A nanobody against a bacterial SCP-2 family protein

The nanobody covers a largely hydrophobic patch, formed mostly by helices with a strand alongside, on an SCP-2 sterol transfer family protein from an unclassified bacterium. Every structure and outcome here is inferred from computer predictions, and none is measured.

The target sequence is MAVTCAEIFARMPEQFDAEVAGDWDAKVAYKIEGEGGGNWAMTVSNGSCSVAQGEVDDATATIITDCETWVGIAEGSVEPTTAFMTGKIRIEGNMADVMKAQKVIKRADA

The starting nanobody is DVQLQESGGGLVQAGGSLRLSCAASGSFDDFLIVGWWRQAPGKEREFVARIIFGDTIELADSVKGRFTISIDSAENTLALQMNRLKPEDTAVYYCFAKGNGEYWGQGTQVTVSS

Backbone model:
């Protein structure tokens, strides 16, 4: 059964590492283009993580990619650095929040 | 628009050392990937060293064990320490940073004489 982008975002709070997050608070938007895509926002506050579907206007950073790339990153078949260098991921806004967001969500090892 | 400016290049004998520095008009902490590339005359620009997501260091095979990359957060500079230099290290060295956009410095010449 194929994993969907919606399922990846729904499971994201379960992969959250509160110890790495510490007292970091942020809202990061995800714009997933193409089939199976949509808009999601991750909110980290007081050591807790939640993810909601929808557009937001108060995120400090936005990650833009497509569903195939996002699923690949979540499953460990796509390296995030390679995707970023080749333009499969684009990032707008606060880079420090993006770097922290990448570190607080545990990825599957390949 | 971010401005990157390299310094520290020059002429050095084989076996010598140089330390390159790159100053940025914005903080290096605002970039996901920062690093150094180089271009020798008549050749394509090639990767030398980079720091990824603030903590992962990658070096080209040809410079491993000889070059070290670091960020000095207090000085807001990206440094490349080059030891045991060889004539084949002769090139223009470019500072590179990628975040929202992709930015390059104008380059600093490193010439290694035998």
């Amino acid at each position: 059964m194929a994993v969907t982008c919606a399922e990846i975002f729904a499971r994201m709070p379960e992969q959250f590492d509160a110890e790495v997050a510490g007292d970091w608070d942020a809202k990061v938007a995800y714009k997933i283009e193409g089939e199976g895509g949509g808009n999601w926002a991750m909110t980290v506050s007081n050591g807790s993580c939640s993810v909601a579907q929808g557009e937001v206007d108060d995120a400090t950073a936005t990650i833009i990619t497509d569903c195939e790339t996002w699923v690949g990153i979540a499953e460990g078949s796509v390296e995030p650095t390679t995707a970023f260098m080749t333009g499969k991921i684009r990032i707008e806004g606060n880079m420090a929040d993006v770097m922290k967001a990448q570190k607080v969500i545990k990825r599957a090892d390949a | 628009d971010v401005q990157l400016q390299e310094s520290g290049g020059g002429l050095v004998q084989a076996g010598g050392s140089l330390r390159l520095s790159c100053a940025a008009s914005g903080s290096f902490d605002d970039f996901l990937i920062v690093g150094w590339w180089r271009q020798a005359p008549g050749k394509e620009r090639e990767f030398v060293a980079r720091i990824i997501f603030g903590d992962t260091i990658e070096l080209a095979d040809s410079v491993k064990g000889r070059f070290t990359i670091s960020i000095d957060s207090a000085e807001n500079t990206l440094a490349l320490q080059m030891n045991r230099l060889k004539p084949e290290d002769t090139a223009v060295y470019y500072c590179f940073a990628k975040g929202n956009g992709e930015y390059w410095g104008q380059g600093t010449q490193v010439t290694v004489s035998s």

Numbering runs sequentially along each chain, without an antibody numbering scheme. Each candidate is made from the best design so far, and substitutions are always in the binder.

Is the p.Leu32Tyr candidate predicted to hold onto the target as well as the starting design? No, it holds on less well. Leu32, in CDR1, nestles among the target's Phe84, Ile91, Met95, Val98 and Met99, whereas the tyrosine version cannot be placed reliably. A rigid ring with a polar tip may fit this greasy hollow poorly.

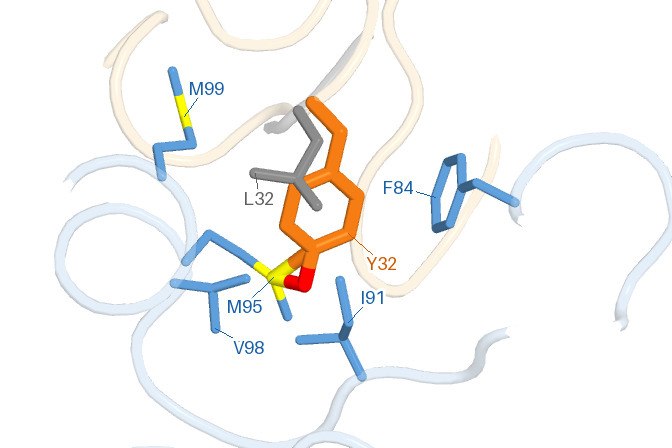
The p.Leu32Tyr substitution, with the old side chain gray, the new one orange, and target residues Phe84, Ile91, Met95, Val98 and Met99 blue. In every panel, a dashed line is a polar contact in that particular model; the text goes by what most predictions agree on, which may be fewer bonds.

Is predicted binding worse or better with p.Ile52Arg? Worse. Ile52, in CDR2, rests against the target's Thr81, and with arginine the binder's position becomes uncertain. A long, charged side chain is probably a poor replacement for a compact nonpolar contact.

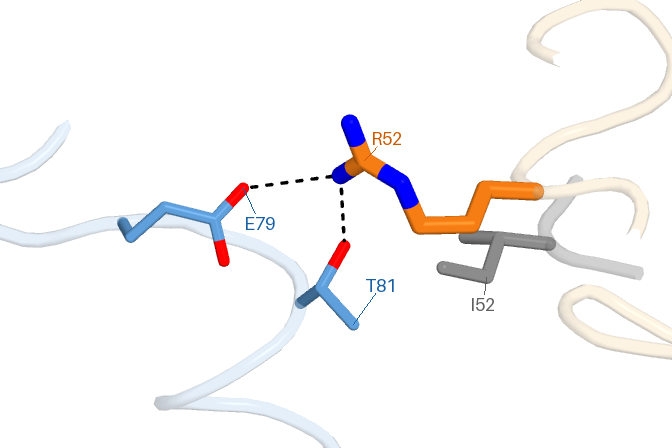
The p.Ile52Arg substitution beside target residues Glu79 and Thr81.

Does p.Asp29Glu reduce the binder's predicted affinity? No, affinity seems about steady. Either side chain at this CDR1 position only grazes the target's Met99, and the charge is unchanged, so little seems to be at stake. Asp29 stays.

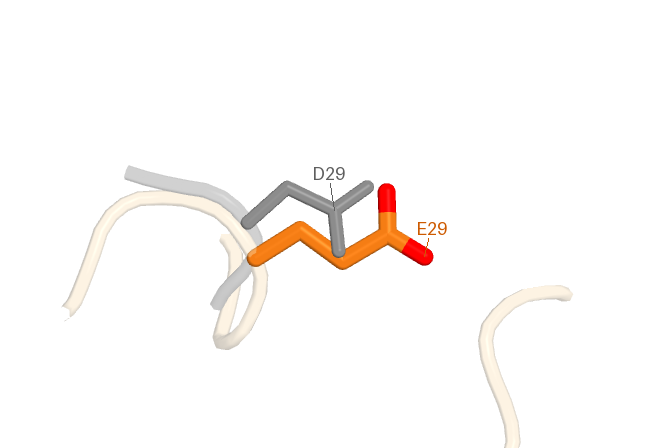
The p.Asp29Glu substitution, with no target residue near enough to be drawn.

Following p.Asn100Ser, how does the binder compare with the best design so far? It is predicted to bind better, and the substitution is kept. Asn100, in CDR3, skims the target's Ile91, Glu92 and Met95, while serine skims only Ile91 and Met95. A smaller residue may sit more easily at this edge, but the contacts do not really explain the gain.

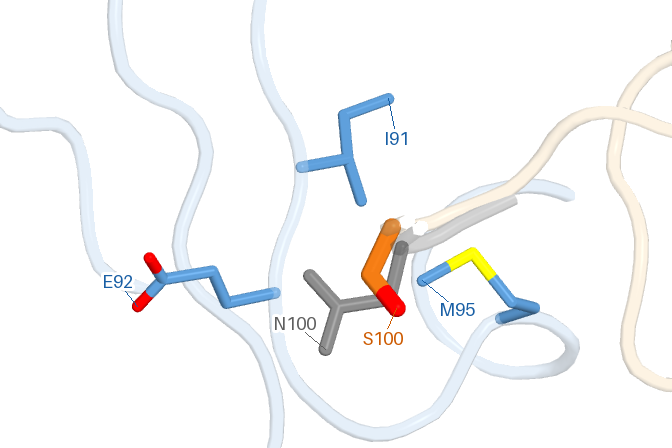
The p.Asn100Ser substitution near target residues Ile91, Glu92 and Met95.

With p.Phe96Met and p.Lys98Leu together, is the binder expected to hold on as well as before? No, far less well. Both CDR3 residues lie against the target's Met85, and Lys98 also meets Phe84 and hydrogen-bonds to the Met85 backbone. The candidate has no dependable placement. Leucine's side chain cannot make that bond, a plausible cost, though the substitutions cannot be judged separately.

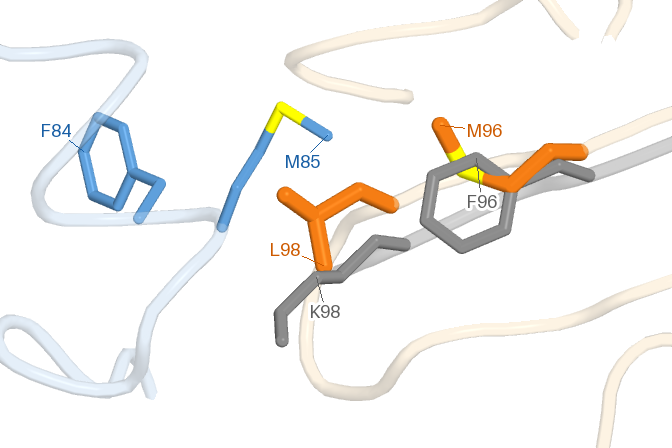
The p.Phe96Met and p.Lys98Leu substitutions beside target residues Phe84 and Met85.

Is modelled binding worse or better with p.Asp55Asn and p.Gly99Ser? Much worse. Asp55, in CDR2, forms a salt bridge with the target's Lys103, and Gly99, in CDR3, brushes the target's Phe84, Ile91 and Met95. The new contacts are uncertain. Asparagine removes the charge, and serine adds a side chain where room may be scarce, so either could be responsible.

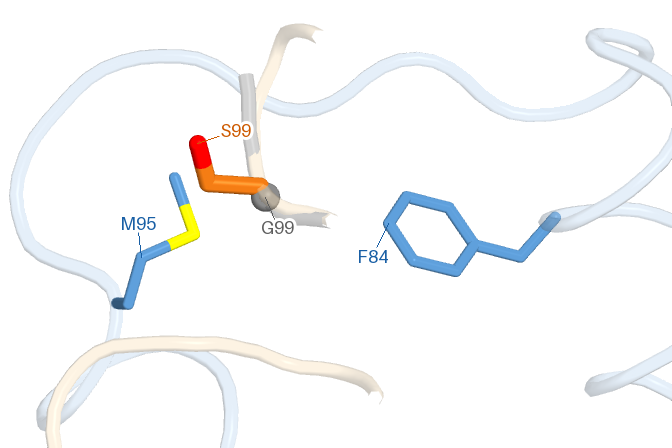
The p.Gly99Ser substitution, laid onto the earlier design's pose, near target residues Phe84 and Met95.

Do p.Leu32Asn and p.Asp55Asn reduce the expected affinity? Yes, it seems to fall sharply, and no clear binding arrangement emerges. Asparagine is roughly leucine's size but polar, so burying it beside the target's Phe84 and Ile91 would likely be costly. The charge that pairs with the target's Lys103 is removed too, which leaves the cause open.

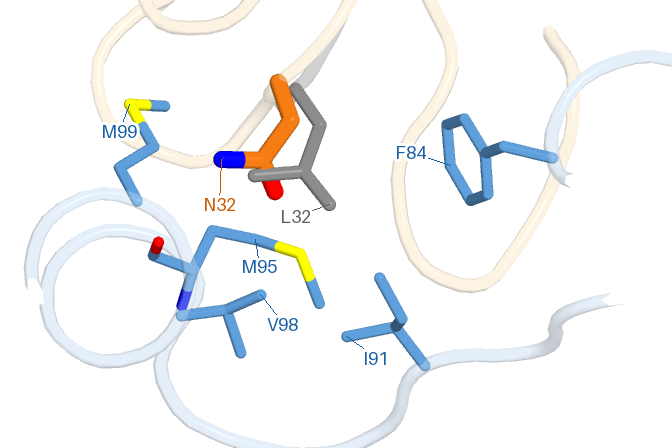
The p.Leu32Asn substitution, laid onto the earlier design's pose, among target residues Phe84, Ile91, Met95, Val98 and Met99.

Following p.Leu32Trp and p.Phe53Tyr, how does the candidate compare? It is predicted to bind far worse, with no trustworthy placement. Phe53, in CDR2, leans on the target's Gln102 and makes a backbone hydrogen bond with Lys103. Tyrosine adds only a hydroxyl there, while tryptophan greatly enlarges the side chain in Leu32's hollow. Crowding is a reasonable guess, but neither change is isolated.

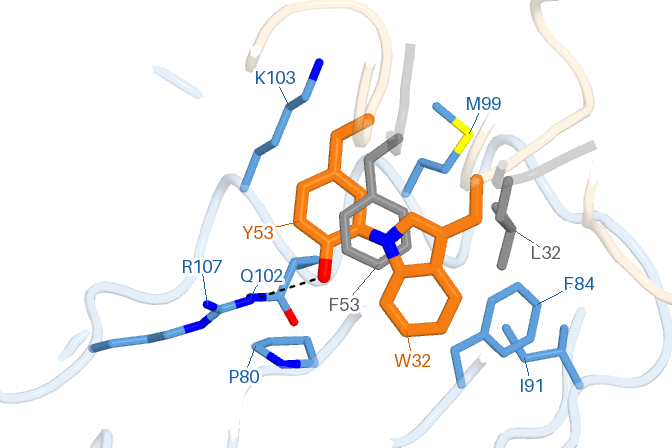
The p.Leu32Trp and p.Phe53Tyr substitutions, with target residues including Phe84, Ile91, Met99, Gln102 and Lys103.

Is the p.Gly54Asp candidate predicted to hold on as well as before? Yes, and even better, so it becomes the best design so far. Gly54, in CDR2, lightly touches the target's Met99, while aspartate just reaches the target's Lys103, whose opposite charge may help.

The surrounding contacts shift too. The binder's Phe53 leaves the target's Gln102 for Ala96 and Met99, and the binder's Lys98 gains a hydrogen bond to the Phe84 backbone. Leu32 gives up the target's Met95 and Val98. The benefit may come from this resettling more than from the aspartate's own contact.

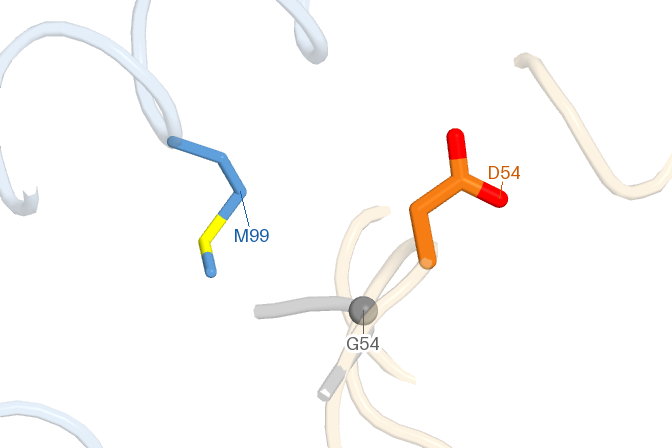
The p.Gly54Asp substitution near the target's Met99.

Is predicted binding worse or better with p.Ile33Val and p.Gly99Gln? Far worse, and the complex cannot be modelled with confidence. Ile33, in CDR1, presses against the target's Phe84 and Met85, and the shorter valine may leave a gap. Glutamine puts a long polar side chain where Gly99 only skirts hydrophobic target residues. Either or both could hurt.

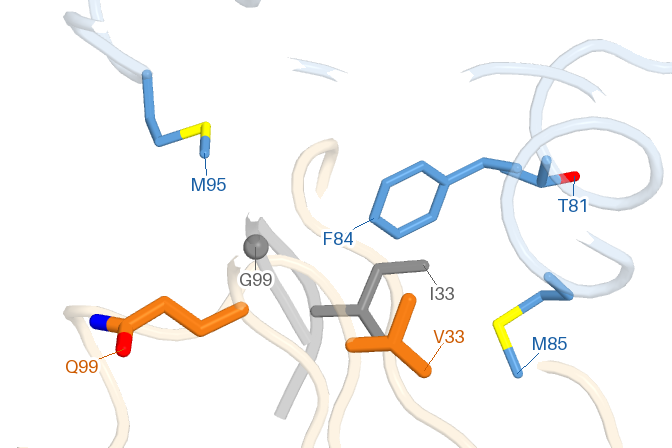
The p.Ile33Val and p.Gly99Gln substitutions near target residues Thr81, Phe84, Met85 and Met95.

Do p.Leu32Phe and p.Lys98Arg lower the modelled affinity? Yes, it seems to drop steeply, leaving the binder's position unresolved. Leu32 now contacts the target's Phe84, Ile91 and Met99, and Lys98 bonds to the backbone of both Phe84 and Met85. The substitutions preserve hydrophobicity and charge respectively, which suggests that shape matters at one or both sites.

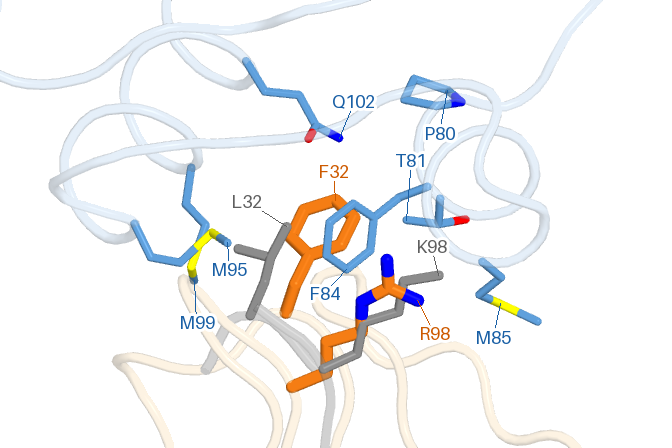
The p.Leu32Phe and p.Lys98Arg substitutions, with target residues including Phe84, Met85, Met95 and Met99.

Following p.Leu32Tyr and p.Lys98Leu, how does the binder compare with the best design so far? It is expected to bind much worse, and its contacts cannot be assigned. Leucine at 98 forfeits the side-chain bonds to the target's backbone. Tyrosine at 32 has already done harm alone, however, so this says little about Lys98.

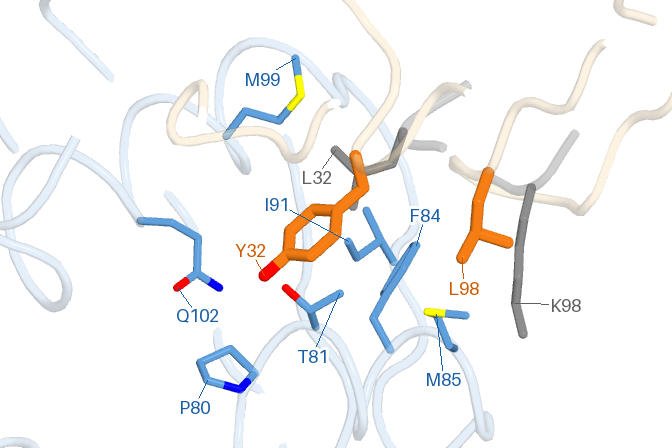
The p.Leu32Tyr and p.Lys98Leu substitutions, with target residues including Phe84, Met85, Ile91 and Met99.

With p.Ile33Phe and p.Lys98Met, is the predicted hold as good as before? No, it is far weaker, with no settled arrangement. Both original residues meet the target's Phe84. Phenylalanine adds bulk there, while methionine keeps much of lysine's reach but lacks its hydrogen-bonding amino group. Their effects cannot be separated.

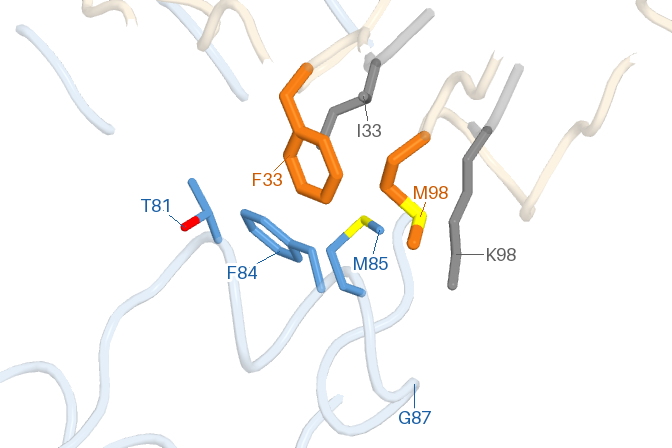
The p.Ile33Phe and p.Lys98Met substitutions near target residues Thr81, Phe84, Met85 and Gly87.

Is computed binding worse or better with p.Leu32Tyr alone, now that Asp54 and Ser100 are present? Far worse. Leucine's fit against the target's Phe84, Ile91 and Met99 again gives way to an uncertain placement. The resettled interface appears no more able to accept the ring.

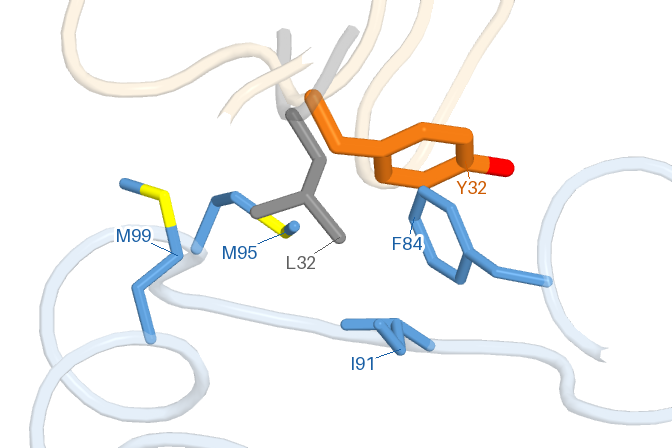
The p.Leu32Tyr substitution among target residues Phe84, Ile91, Met95 and Met99.

Does p.Ile33Phe alone reduce the predicted affinity? Yes, it seems to decrease greatly, and no reliable complex is found. This substitution is thus damaging even with Lys98 intact. The space against the target's Phe84 and Met85 probably suits isoleucine's branched shape better than a broad, flat ring.

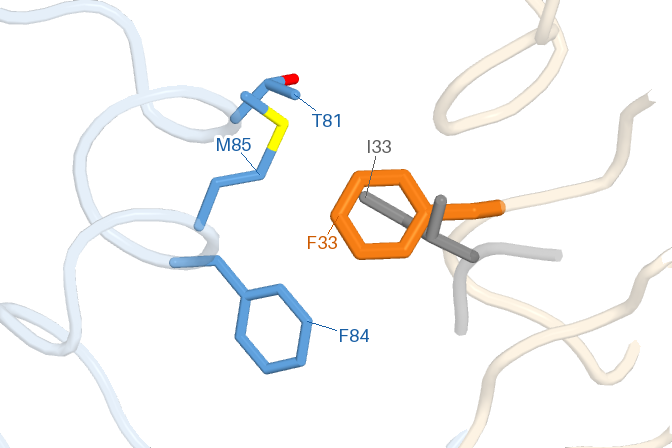
The p.Ile33Phe substitution beside target residues Thr81, Phe84 and Met85.

Following p.Arg50Trp and p.Phe96Met, how does the candidate compare? It is predicted to bind better, and both substitutions are carried forward. Arg50, in CDR2, makes only glancing contact with the target's Thr81 and Met85, whereas tryptophan sits firmly against both. The binder's Met96 keeps phenylalanine's contact with Met85, which now also meets Lys98 and the framework residue Trp37.

Replacing a charge with an aromatic face, beside a flexible methionine, plausibly encloses the target's Met85 better, though neither substitution can take the credit alone. Met96 is tolerated here, which points tentatively to p.Lys98Leu as the problem in their earlier pairing.

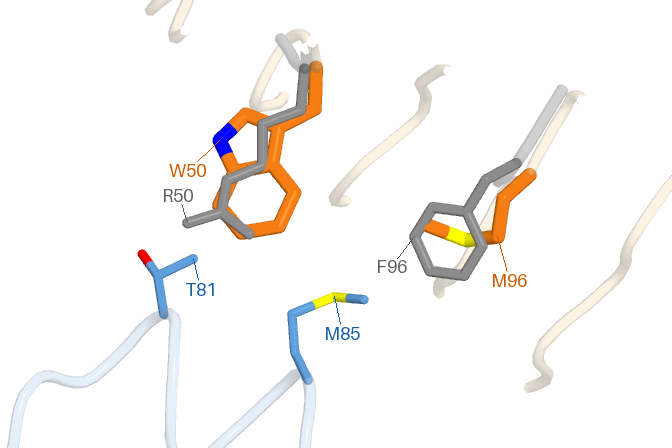
The p.Arg50Trp and p.Phe96Met substitutions beside target residues Thr81 and Met85.

With Trp50 and Met96 in place, is a p.Leu32Tyr candidate predicted to hold on as well as before? No, far less well. This time its contacts can be read: tyrosine keeps the target's Phe84 and Ile91, trades Met99 for Met95 and hydrogen-bonds to Gln102. Meanwhile, the binder's Ile52 loses the target's Met99, and Phe53 moves from the target's Met95 and Ala96 toward Gln102 and Lys103. The ring seems to displace CDR2, at a cost the new bond does not repay.

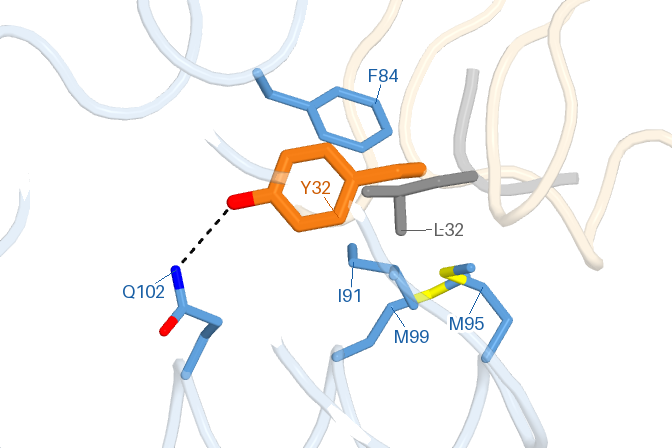
The p.Leu32Tyr substitution among target residues Phe84, Ile91, Met95, Met99 and Gln102.

The best design overall carries p.Arg50Trp, p.Gly54Asp, p.Phe96Met and p.Asn100Ser. It is predicted to bind far better than the starting nanobody, with moderate confidence in the modelled interface.

Its sequence is DVQLQESGGGLVQAGGSLRLSCAASGSFDDFLIVGWWRQAPGKEREFVAWIIFDDTIELADSVKGRFTISIDSAENTLALQMNRLKPEDTAVYYCMAKGSGEYWGQGTQVTVSS

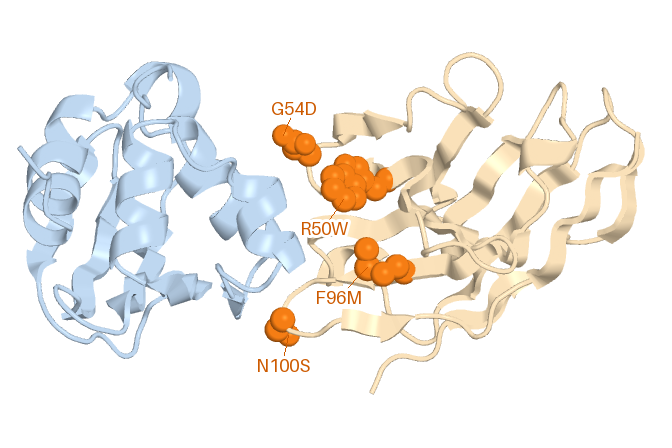
The whole final complex, with the target pale blue, the binder pale orange, and side chains that differ from the start as orange spheres.

The predictions favor close hydrophobic cover of the target's Phe84, Met85 and Met99. Branched aliphatic side chains suit binder positions 32 and 33, with leucine against Phe84, Ile91 and Met99, and isoleucine against Phe84 and Met85. Trp50 and Met96 are favored as a pair, joining Trp37 around Met85. The binder's nonpolar Ile52 and aromatic Phe53 cover the target's Met99, with Phe53 extending to Met95 and Ala96. Lys98 supplies both nonpolar contact and hydrogen bonds to the target's backbone, and at the edges the predictions favor Asp54 and a small Ser100.

They argue most directly against tyrosine at binder position 32, phenylalanine at 33 and arginine at 52. Other replacements of Leu32 or Ile33, and changes to Phe53, Asp55, Lys98 or Gly99, fare badly too, but only in pairs, so the case for avoiding each is less certain.